The target is a protein N-acetyltransferase of the RimJ/RimL family, from Pseudomonadota.

Target sequence: MLDPAQSLPALDTPRLLIRQRTLADLDACLEMDRDPDVTRHVAGPWRDPVAHRRFVVHRITRPYPPGLGYWSIRERTAPERFVGWVLLIPDHGTGPDVEIGWRLVREAWGRGIATEAATALVAHAFETLRLPRVIADIAAANAASLHVAQKLGMHRVGYDDTDGMRYERYRLERADLRARR

Starting minibinder: MSEKVEEMKEEILEKVEEYMETGDEEVLEEILEMMKDLAREVLEEKGEDYTLDGPYADEFEGVAYLYFYKDGRAEYRGAVNLKNPEKSTLYVYD

A model of the two together, with the target as the first chain:
């Protein structure tokens, strides 16, 4: 039997199947990233097919600390269709904070899917992993992602400049979420 | 943290600079052992009884991870950035 500590738990919701991202998701991830509306505000190798594939393969296969990594999102009513992913990974690769993130295919936007999936991921982060907080770095021009962060209850706490891009840094504290109920 | 812990951190970061210049796998193995030694010193100074899990090296991303394990739970407490040692987070918790 495989060691359960090496696998991510399913984080399913009423509408969504949220399961560990695997190499079976690779082609769908590459296709999603090639949509300029999806990746316009995120630095990455999107225009170099060799580097892009290498980057995504690595992000799927690298070892993450227990409970961290990427989950692919599918709808229960159409489980064969990849609609995006959510992540929890160490900030700047090293932590100590953990980054929460999301990315959806364009046709999945505007339906509350990112917020629903990210909410399940916040529950995992705070209840299972007992993280004190999560952070997100979001380009100021990325209105859709800023809207998701606001719906999650995240607050802007500053800026983070990486690879020549300025990101607004958002944070959600475990204690803040409890106090807002 | 003690002066000893801070000196151990500095030694690790200097060793990472050697690794960046040489690419020598033996140097990387020394870094991993030094990370384990540092973690043990931190646990002893704080009087904590955790089992160490790692370190794990990811040369593609240029990081090594170490975390603390107790009662079926792991706490992520330390990472070395092998490409940018100043971005390392070596036991910044009390």
């Amino acid at each position: 039997m495989l060691d359960p500590a090496q696998s991510l738990p399913a984080l399913d919701t009423p509408r969504l199947l949220i399961r560990q991202r695997t190499l079976a998701d690779l082609d769908a991830c590459l296709e999603m990233d090639r949509d300029p509306d999806v990746t316009r505000h995120v630095a990455g190798p999107w225009r170099d097919p060799v580097a892009h594939r290498r980057f995504v393969v690595h992000r799927i296969t690298r070892p993450y600390p227990p409970g961290l990594g990427y989950w692919s999102i599918r709808e229960r009513t159409a489980p064969e269709r990849f609609v995006g992913w959510v992540l929890l990974i160490p900030d700047h690769g090293t932590g100590p904070d953990v980054e929460i993130g999301w990315r959806l295919v364009r046709e999945a936007w505007g339906r509350g899917i990112a917020t629903e999936a990210a909410t399940a991921l916040v529950a995992h982060a705070f209840e299972t992993l007992r993280l004190p907080r999560v952070i997100a770095d979001i380009a100021a021009a990325n209105a859709a992602s800023l809207h998701v962060a606001q719906k999650l209850g995240m607050h802007r706490v500053g800026y983070d400049d990486t690879d020549g891009m300025r990101y607004e840094r958002y944070r959600l504290e475990r204690a803040d979420l409890r106090a807002r109920r | 943290m003690s002066e000893k812990v801070e000196e151990m951190k500095e030694e690790i970061l200097e060793k990472v600079e050697e690794y960046m210049e040489t690419g020598d796998e033996e140097v990387l193995e020394e870094i991993l052992e030094m990370m384990k030694d540092l973690a043990r010193e931190v646990l002893e100074e704080k009087g904590e009884d955790y089992t160490l899990d790692g370190p794990y090296a990811d040369e593609f991303e240029g990081v090594a991870y170490l975390y603390f394990y107790k009662d079926g739970r792991a706490e992520y407490r330390g990472a070395v950035n092998l490409k940018n040692p100043e971005k390392s987070t070596l036991y910044v918790y009390d």

All structures and binding effects here are computed, not measured, and may be mistaken.

## Step 1: Position 65

The first mutation takes the binder's tyrosine 65 to glutamate, on strand 3. The starting design has no reliable placement, so the tyrosine's contacts are unknown. With this mutation, binding is predicted to go up. Glu65 forms a salt bridge with target Arg62, which probably helps anchor the binder. The variant becomes the running best.

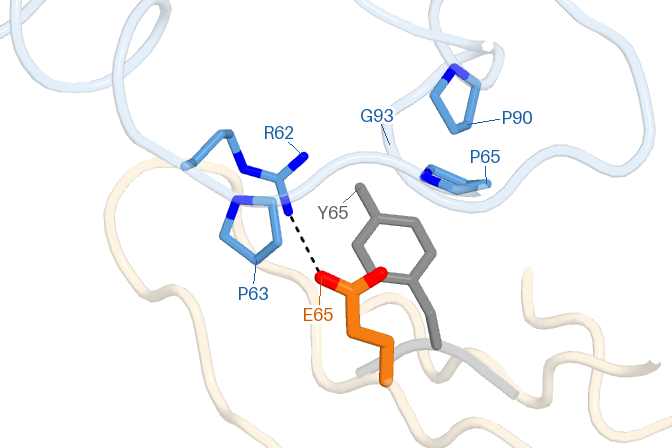
Binder tyrosine 65 (gray) to glutamate (orange), with target Arg62, Pro65 and Pro90 (blue). The close-ups each come from a single predicted structure, whose polar contacts are dashed; only those that persist from model to model count as bonds in the text.

## Step 2: Positions 53 and 74

This step changes aspartate 53 to tryptophan and alanine 74 to methionine. The old residues rest against target Leu2 and Pro66, respectively. By the model's reckoning, the variant is a stronger binder than the running best. The binder shifts, laying Trp53 along target Pro63, Tyr64, Pro65 and Pro66, and Met74 against target Leu68 and Leu131. Both plausibly bury more nonpolar surface, and they are carried forward together.

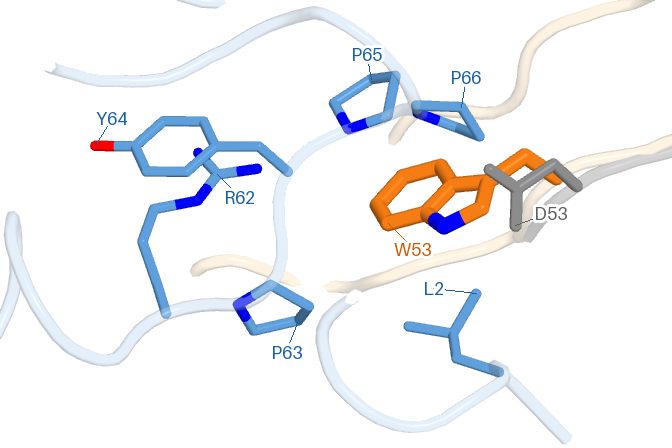
Aspartate 53 to tryptophan, with the old binder overlaid on the new pose, beside target Pro63 through Pro66.

## Step 3: Positions 77 and 79

On strand 4, arginine 77 goes to leucine and alanine 79 to methionine. The arginine hydrogen-bonds to the backbone of target Gly95, and the alanine touches target Thr94. In silico, the pair should lower affinity. In a shifted pose, Leu77 has no lasting contact and Met79 only grazes target His92 and Gly93. Weaker attachment to this target loop may be responsible, and the pair is dropped.

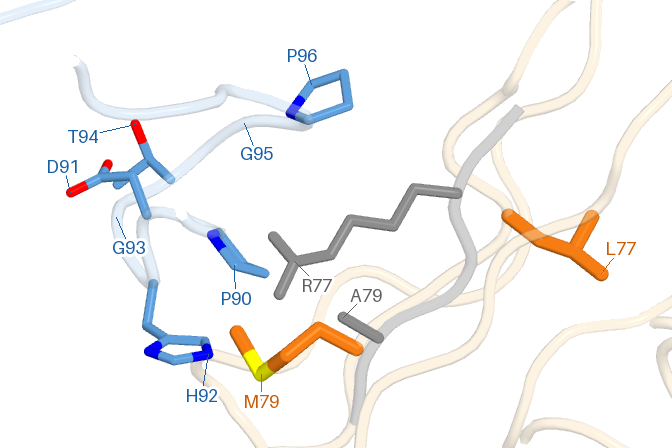
Arginine 77 to leucine and alanine 79 to methionine, beside target Pro90 through Pro96.

## Step 4: Positions 60, 67 and 69

The mutations are phenylalanine 60 to arginine, tyrosine 67 to phenylalanine and tyrosine 69 to phenylalanine. Phe60 lies against target Arg54, Phe55 and His58, Tyr67 touches target Pro65, and Tyr69 hydrogen-bonds to the backbone of target Pro66. If all three are applied, binding is expected to stay about flat. Arg60 keeps little contact and the hydrogen bond disappears, but Phe67 adds target Pro90 and Phe69 adds target Pro65. Gains may offset losses, and the running best stands.

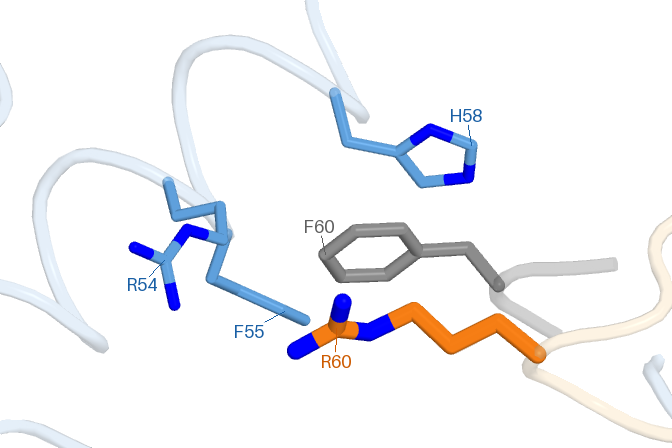
Phenylalanine 60 to arginine, near target Arg54, Phe55 and His58.

## Step 5: Positions 65, 67 and 80

This step takes glutamate 65 to aspartate, tyrosine 67 to glutamine and valine 80 to threonine. In order, the old residues pair with target Arg62, lean on target Pro65 and brush target Thr94. The model rates the variant a far weaker binder than the running best. It cannot be placed reliably and is discarded. A shorter acid and a missing ring could both contribute.

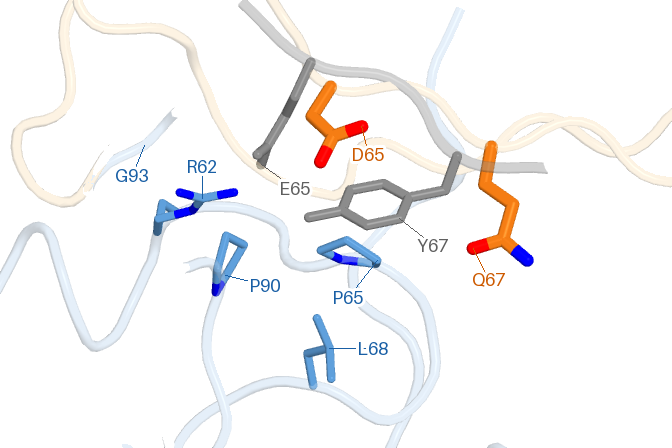
Glutamate 65 to aspartate and tyrosine 67 to glutamine, overlaid on the earlier pose near target Arg62 and Pro65.

## Step 6: Position 61

The sole mutation is glutamate 61 to leucine, at a loop position that forms a salt bridge with target Arg59. In silico, this should reduce affinity. Leu61 meets target His58 and Arg62, while binder Tyr56 loses its packing against target Arg62 and Pro63. The new contacts apparently do not repay that loss and the broken charge pair, so Glu61 stays.

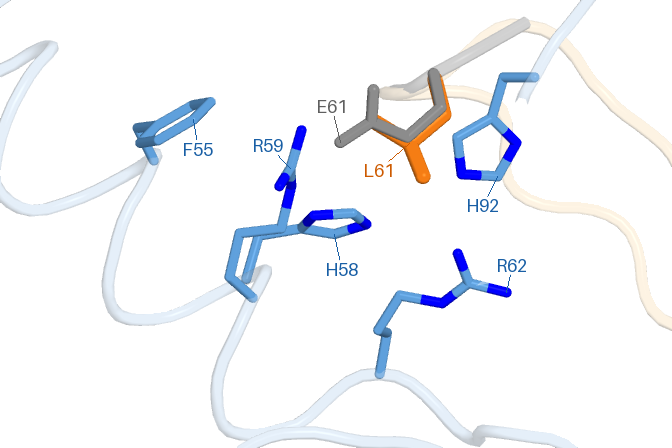
Glutamate 61 to leucine, near target His58, Arg59 and Arg62.

## Step 7: Positions 60 and 89

Two loop residues change, phenylalanine 60 to methionine and threonine 89 to tryptophan. Phe60 covers target Arg54, Phe55 and His58, whereas Thr89 only skims target Thr94 through Pro96. With both applied, predicted binding goes up. Met60 keeps the same helix partners, Trp89 settles against target Thr94 and Pro96, and binder Tyr67 reaches target Pro90. The broad indole may supply packing that threonine cannot, though its effect is not isolated. Both mutations are kept.

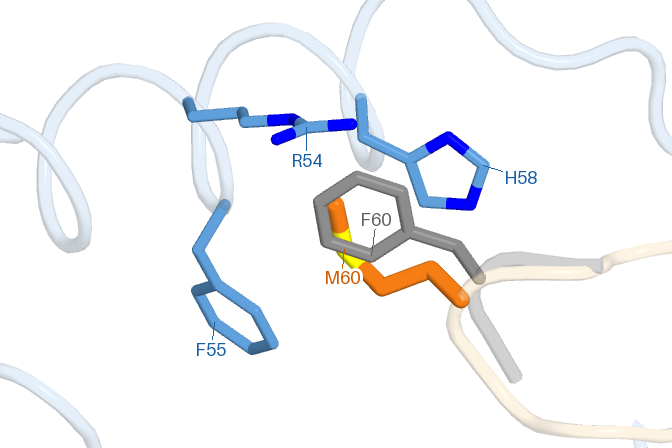
Phenylalanine 60 to methionine, beside target Arg54, Phe55 and His58.

## Step 8: Positions 63, 67 and 79

Here valine 63 goes to isoleucine, tyrosine 67 to phenylalanine and alanine 79 to methionine. Val63 scarcely reaches target His92 and Gly93, Tyr67 contacts target Pro65 and Pro90, and Ala79 touches target Thr94. By the model's estimate, this variant binds more strongly than the running best, and so replaces it. The pose moves, Phe67 adds target Leu68, and binder Ile63, Met79 and Glu61 gather around target His92, to which binder Glu65 now hydrogen-bonds. Enclosing that histidine may explain the gain. Met79 and Phe67 also appear in steps 3 and 4, so the accompanying mutations seem to matter.

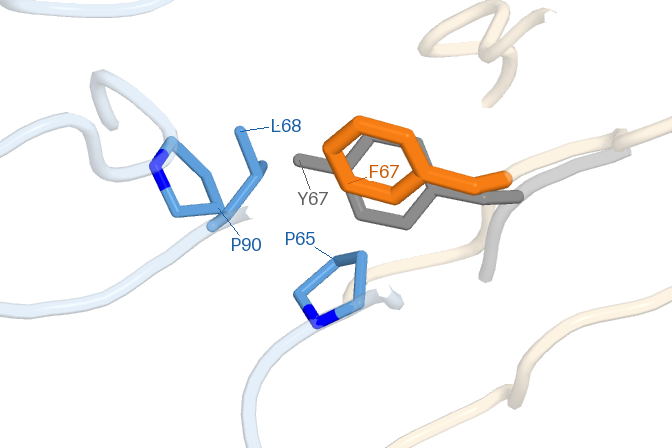
Tyrosine 67 to phenylalanine, among target Pro65, Leu68 and Pro90.

## Step 9: Position 53

Changing tryptophan 53 to glutamine replaces the side chain lying across target Leu2 and Pro63 through Pro66. In silico, this should lower affinity sharply. Gln53 touches only target Pro4 and Pro66, and binder Tyr56, Asp58 and Glu61 also lose packing. This single mutation shows the tryptophan's value, which likely comes from its flat face resting on proline rings. Trp53 stays.

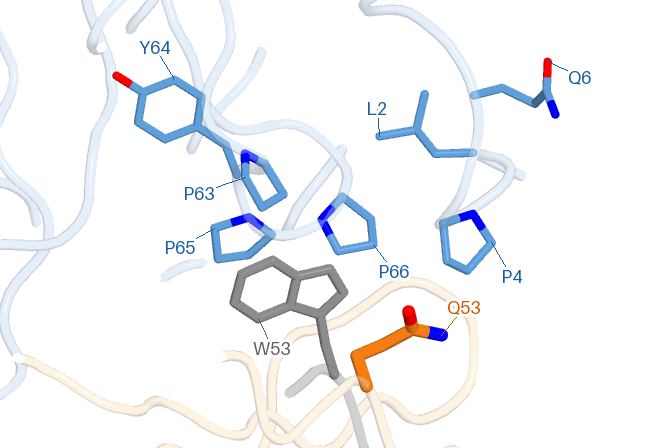
Tryptophan 53 to glutamine, near target Leu2, Pro4 and Pro63 through Pro66.

## Step 10: Positions 52 and 65

The mutations are leucine 52 to phenylalanine and glutamate 65 to serine. Leu52 has no stable partner on the target, while Glu65 engages target Arg62, Pro90 and His92. If both are made, binding is predicted to fall steeply. The binder shifts, Phe52 just brushes target Leu2, and Ser65 holds no persistent contact. Serine probably lacks the reach and charge for this site. Neither is kept.

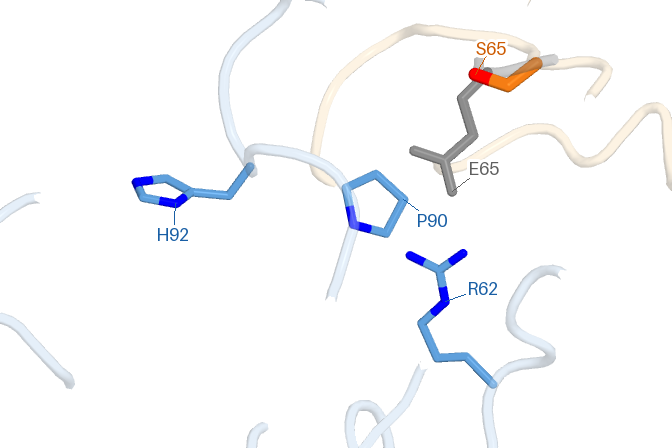
Glutamate 65 to serine, near target Arg62, Pro90 and His92.

## Step 11: Positions 58 and 76

This step changes aspartate 58 to glycine and tyrosine 76 to leucine. Asp58 hydrogen-bonds to target His58 and pairs with target Arg62. Tyr76 lies on target Pro90, Pro96 and Asp97 and hydrogen-bonds to the backbone of target Asp91. The model judges the variant much weaker than the running best. No dependable pose emerges, perhaps because two anchors vanish together, and the variant is set aside.

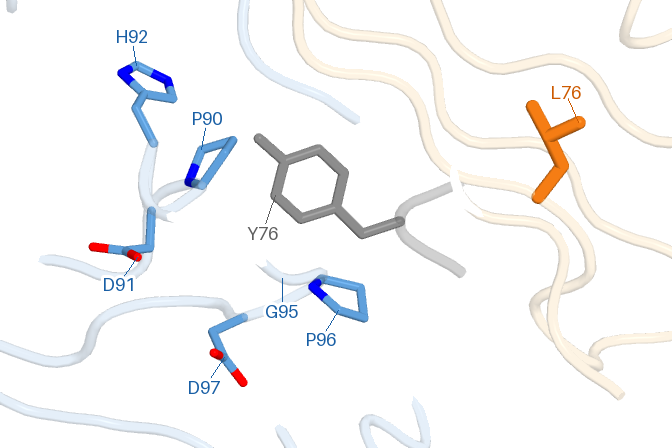
Tyrosine 76 to leucine, overlaid on the earlier pose near target Pro90, Asp91 and Pro96.

## Step 12: Positions 52, 65 and 67

Leucine 52 goes to isoleucine, glutamate 65 to glutamine and phenylalanine 67 to valine. Leu52 makes no regular contact, Glu65 links target Arg62 and His92, and Phe67 meets target Pro65, Leu68 and Pro90. In silico, the set should greatly lower affinity. In the altered pose, Ile52 remains unengaged, Gln65 makes only glancing contacts, and Val67 retains just target Pro65. Lost charge and lost aromatic surface are both plausible causes. The running best is unchanged.

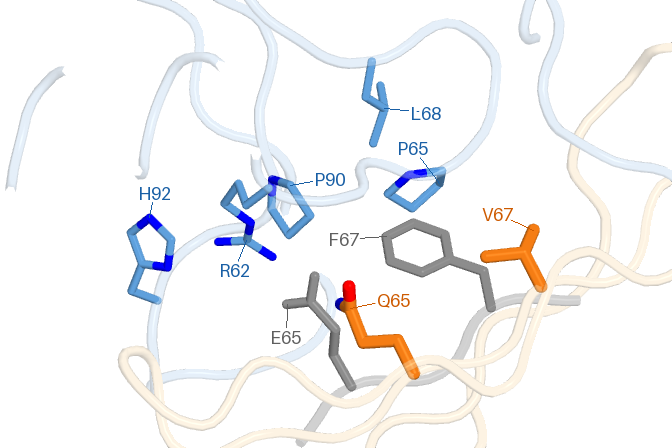
Glutamate 65 to glutamine and phenylalanine 67 to valine, near target Arg62, Pro65 and Pro90.

## Step 13: Positions 63 and 76

This step returns isoleucine 63 to valine and takes tyrosine 76 to glutamine. Ile63 touches target His92, and Tyr76 spans target Pro90, Asp91, Pro96 and Asp97. With these mutations, binding is expected to go down. Val63 still reaches the histidine, but Gln76 has no sustained contact, making the missing tyrosine the likelier cause. Both are dropped.

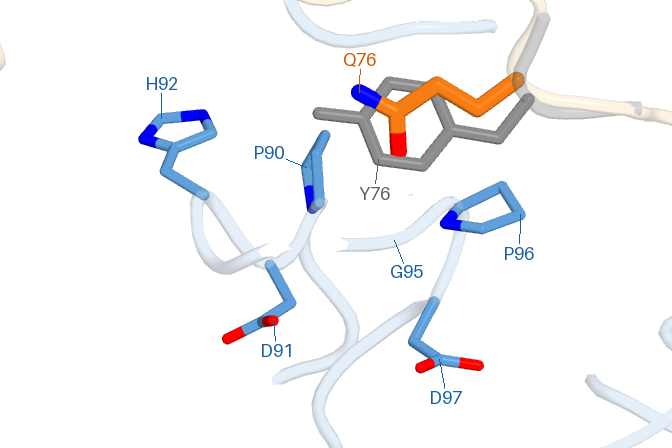
Tyrosine 76 to glutamine, near target Pro90, Asp91, Pro96 and Asp97.

## Step 14: Positions 61, 65 and 72

The mutations are glutamate 61 to tyrosine, glutamate 65 to arginine and glycine 72 to glutamate. The original glutamates pair with target Arg59 and Arg62, respectively, and the glycine grazes target Thr128 and Leu129. By the model's reckoning, the variant binds far more weakly than the running best. It has no trustworthy placement and is rejected. Removing two salt bridges and placing a positive charge by target Arg62 is a likely explanation.

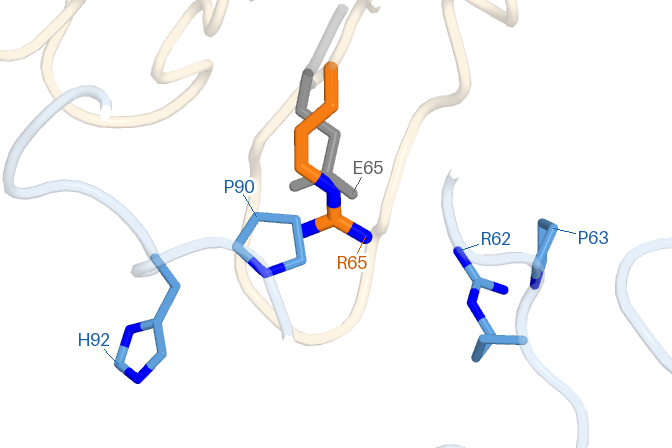
Glutamate 65 to arginine, with target Arg62, Pro90 and His92.

## Step 15: Positions 40 and 58

Arginine 40 goes to glutamate and aspartate 58 to alanine. Arg40, on helix 2, has no consistent target contact, whereas Asp58 holds target His58 and Arg62. In silico, the pair should cut affinity substantially. Glu40 stays unengaged and Ala58 hardly reaches target Arg62. Binder Glu61 picks up both of the aspartate's partners but apparently cannot compensate. Neither mutation is retained.

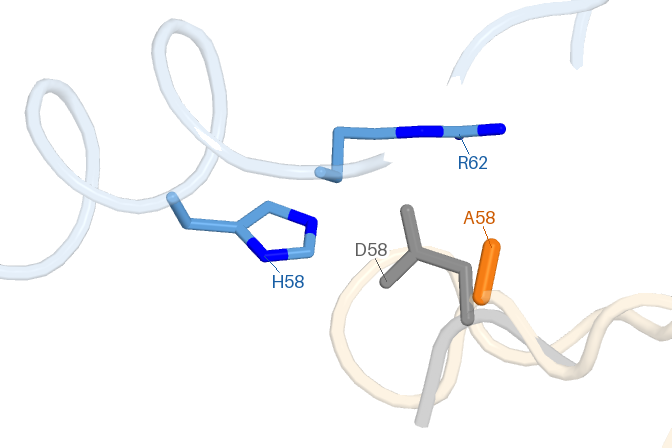
Aspartate 58 to alanine, beside target His58 and Arg62.

## Step 16: Positions 67 and 89

This step takes phenylalanine 67 to tryptophan and tryptophan 89 to histidine. Phe67 sits among target Pro65, Leu68 and Pro90. Trp89 covers target Thr94 through Pro96 and hydrogen-bonds to the target backbone at Gly93 and Gly95. If both are applied, computed binding goes down. The binder moves, Trp67 trades target Leu68 for Val98, and His89 bonds to the backbone of target Thr94 but loses target Pro96. One ring may be too large and the other too small, and the pair is not kept.

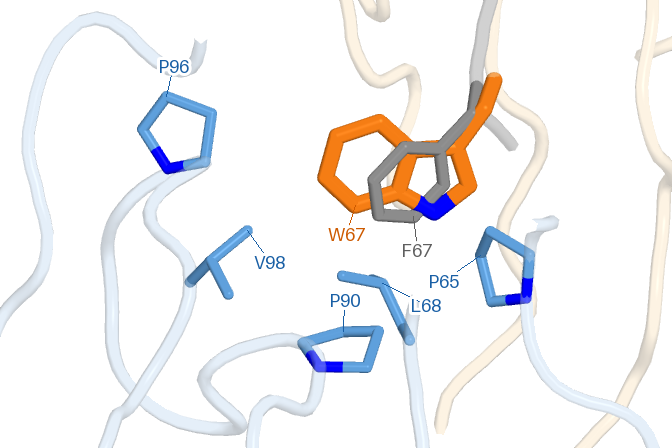
Phenylalanine 67 to tryptophan, near target Pro65, Leu68, Pro90 and Val98.

## Step 17: Positions 53 and 61

The mutations are tryptophan 53 to aspartate and glutamate 61 to aspartate. Trp53 covers target Leu2 and Pro63 through Pro66, and Glu61 contacts target Arg59 and His92. The model makes this a much weaker binder than the running best. In a shifted pose, Asp61 keeps the salt bridge to target Arg59 while Asp53 finds no lasting partner, which points to the missing tryptophan. The variant is discarded.

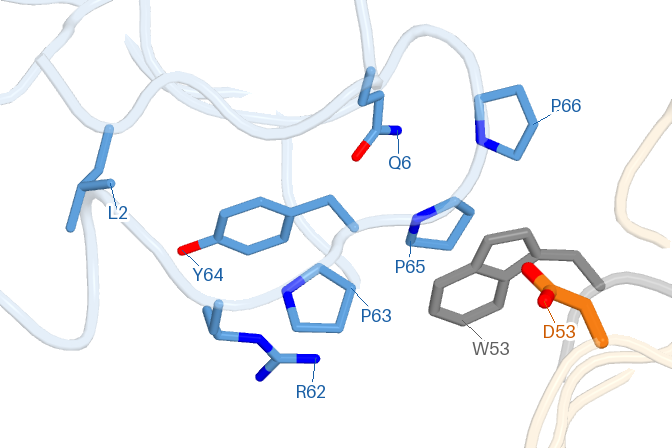
Tryptophan 53 to aspartate, near target Leu2 and Pro63 through Pro66.

## The final design and what the target wants

The best design overall comes from step 8 and combines the mutations of steps 1, 2, 7 and 8. It has a confidently modelled interface and is predicted to bind far better than the start.

Final sequence: MSEKVEEMKEEILEKVEEYMETGDEEVLEEILEMMKDLAREVLEEKGEDYTLWGPYADEMEGIAELFFYKDGRMEYRGMVNLKNPEKSWLYVYD

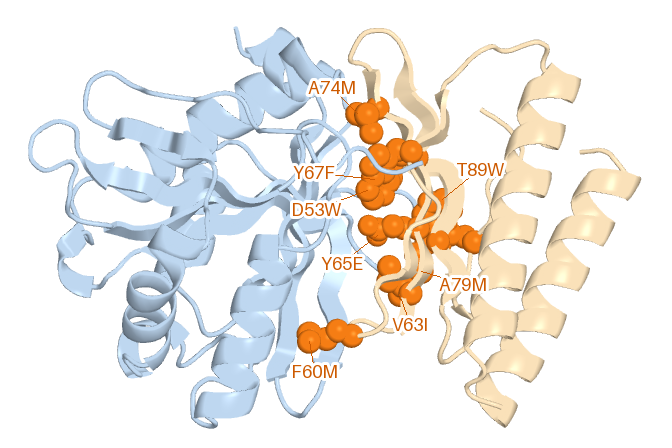
The final complex, with the target pale blue, the binder pale orange and side chains that differ from the start as orange spheres.

The predictions favor acidic binder residues facing the target's arginines: Asp58 and Glu65 for target Arg62, and Glu61 for target Arg59. They also favor aromatic rings on the target's prolines: Trp53 along target Pro63 through Pro66, Tyr56 by target Pro63, Phe67 between target Pro65 and Pro90, and Tyr76 and Trp89 on the target loop around Pro96. Nonpolar side chains complete the modelled interface, with Ile63 and Met79 at target His92, Met60 on the target helix and Met74 at target Pro65 and Pro66, although none of these four is tested alone.

The clearest things to avoid in the binder, each isolated by a single mutation, are trading Trp53 for a smaller polar residue and Glu61 for a nonpolar one. Combined mutations also argue against shortening, neutralizing or reversing the charge of Glu65, removing the acid at position 58, or giving up the ring at position 76.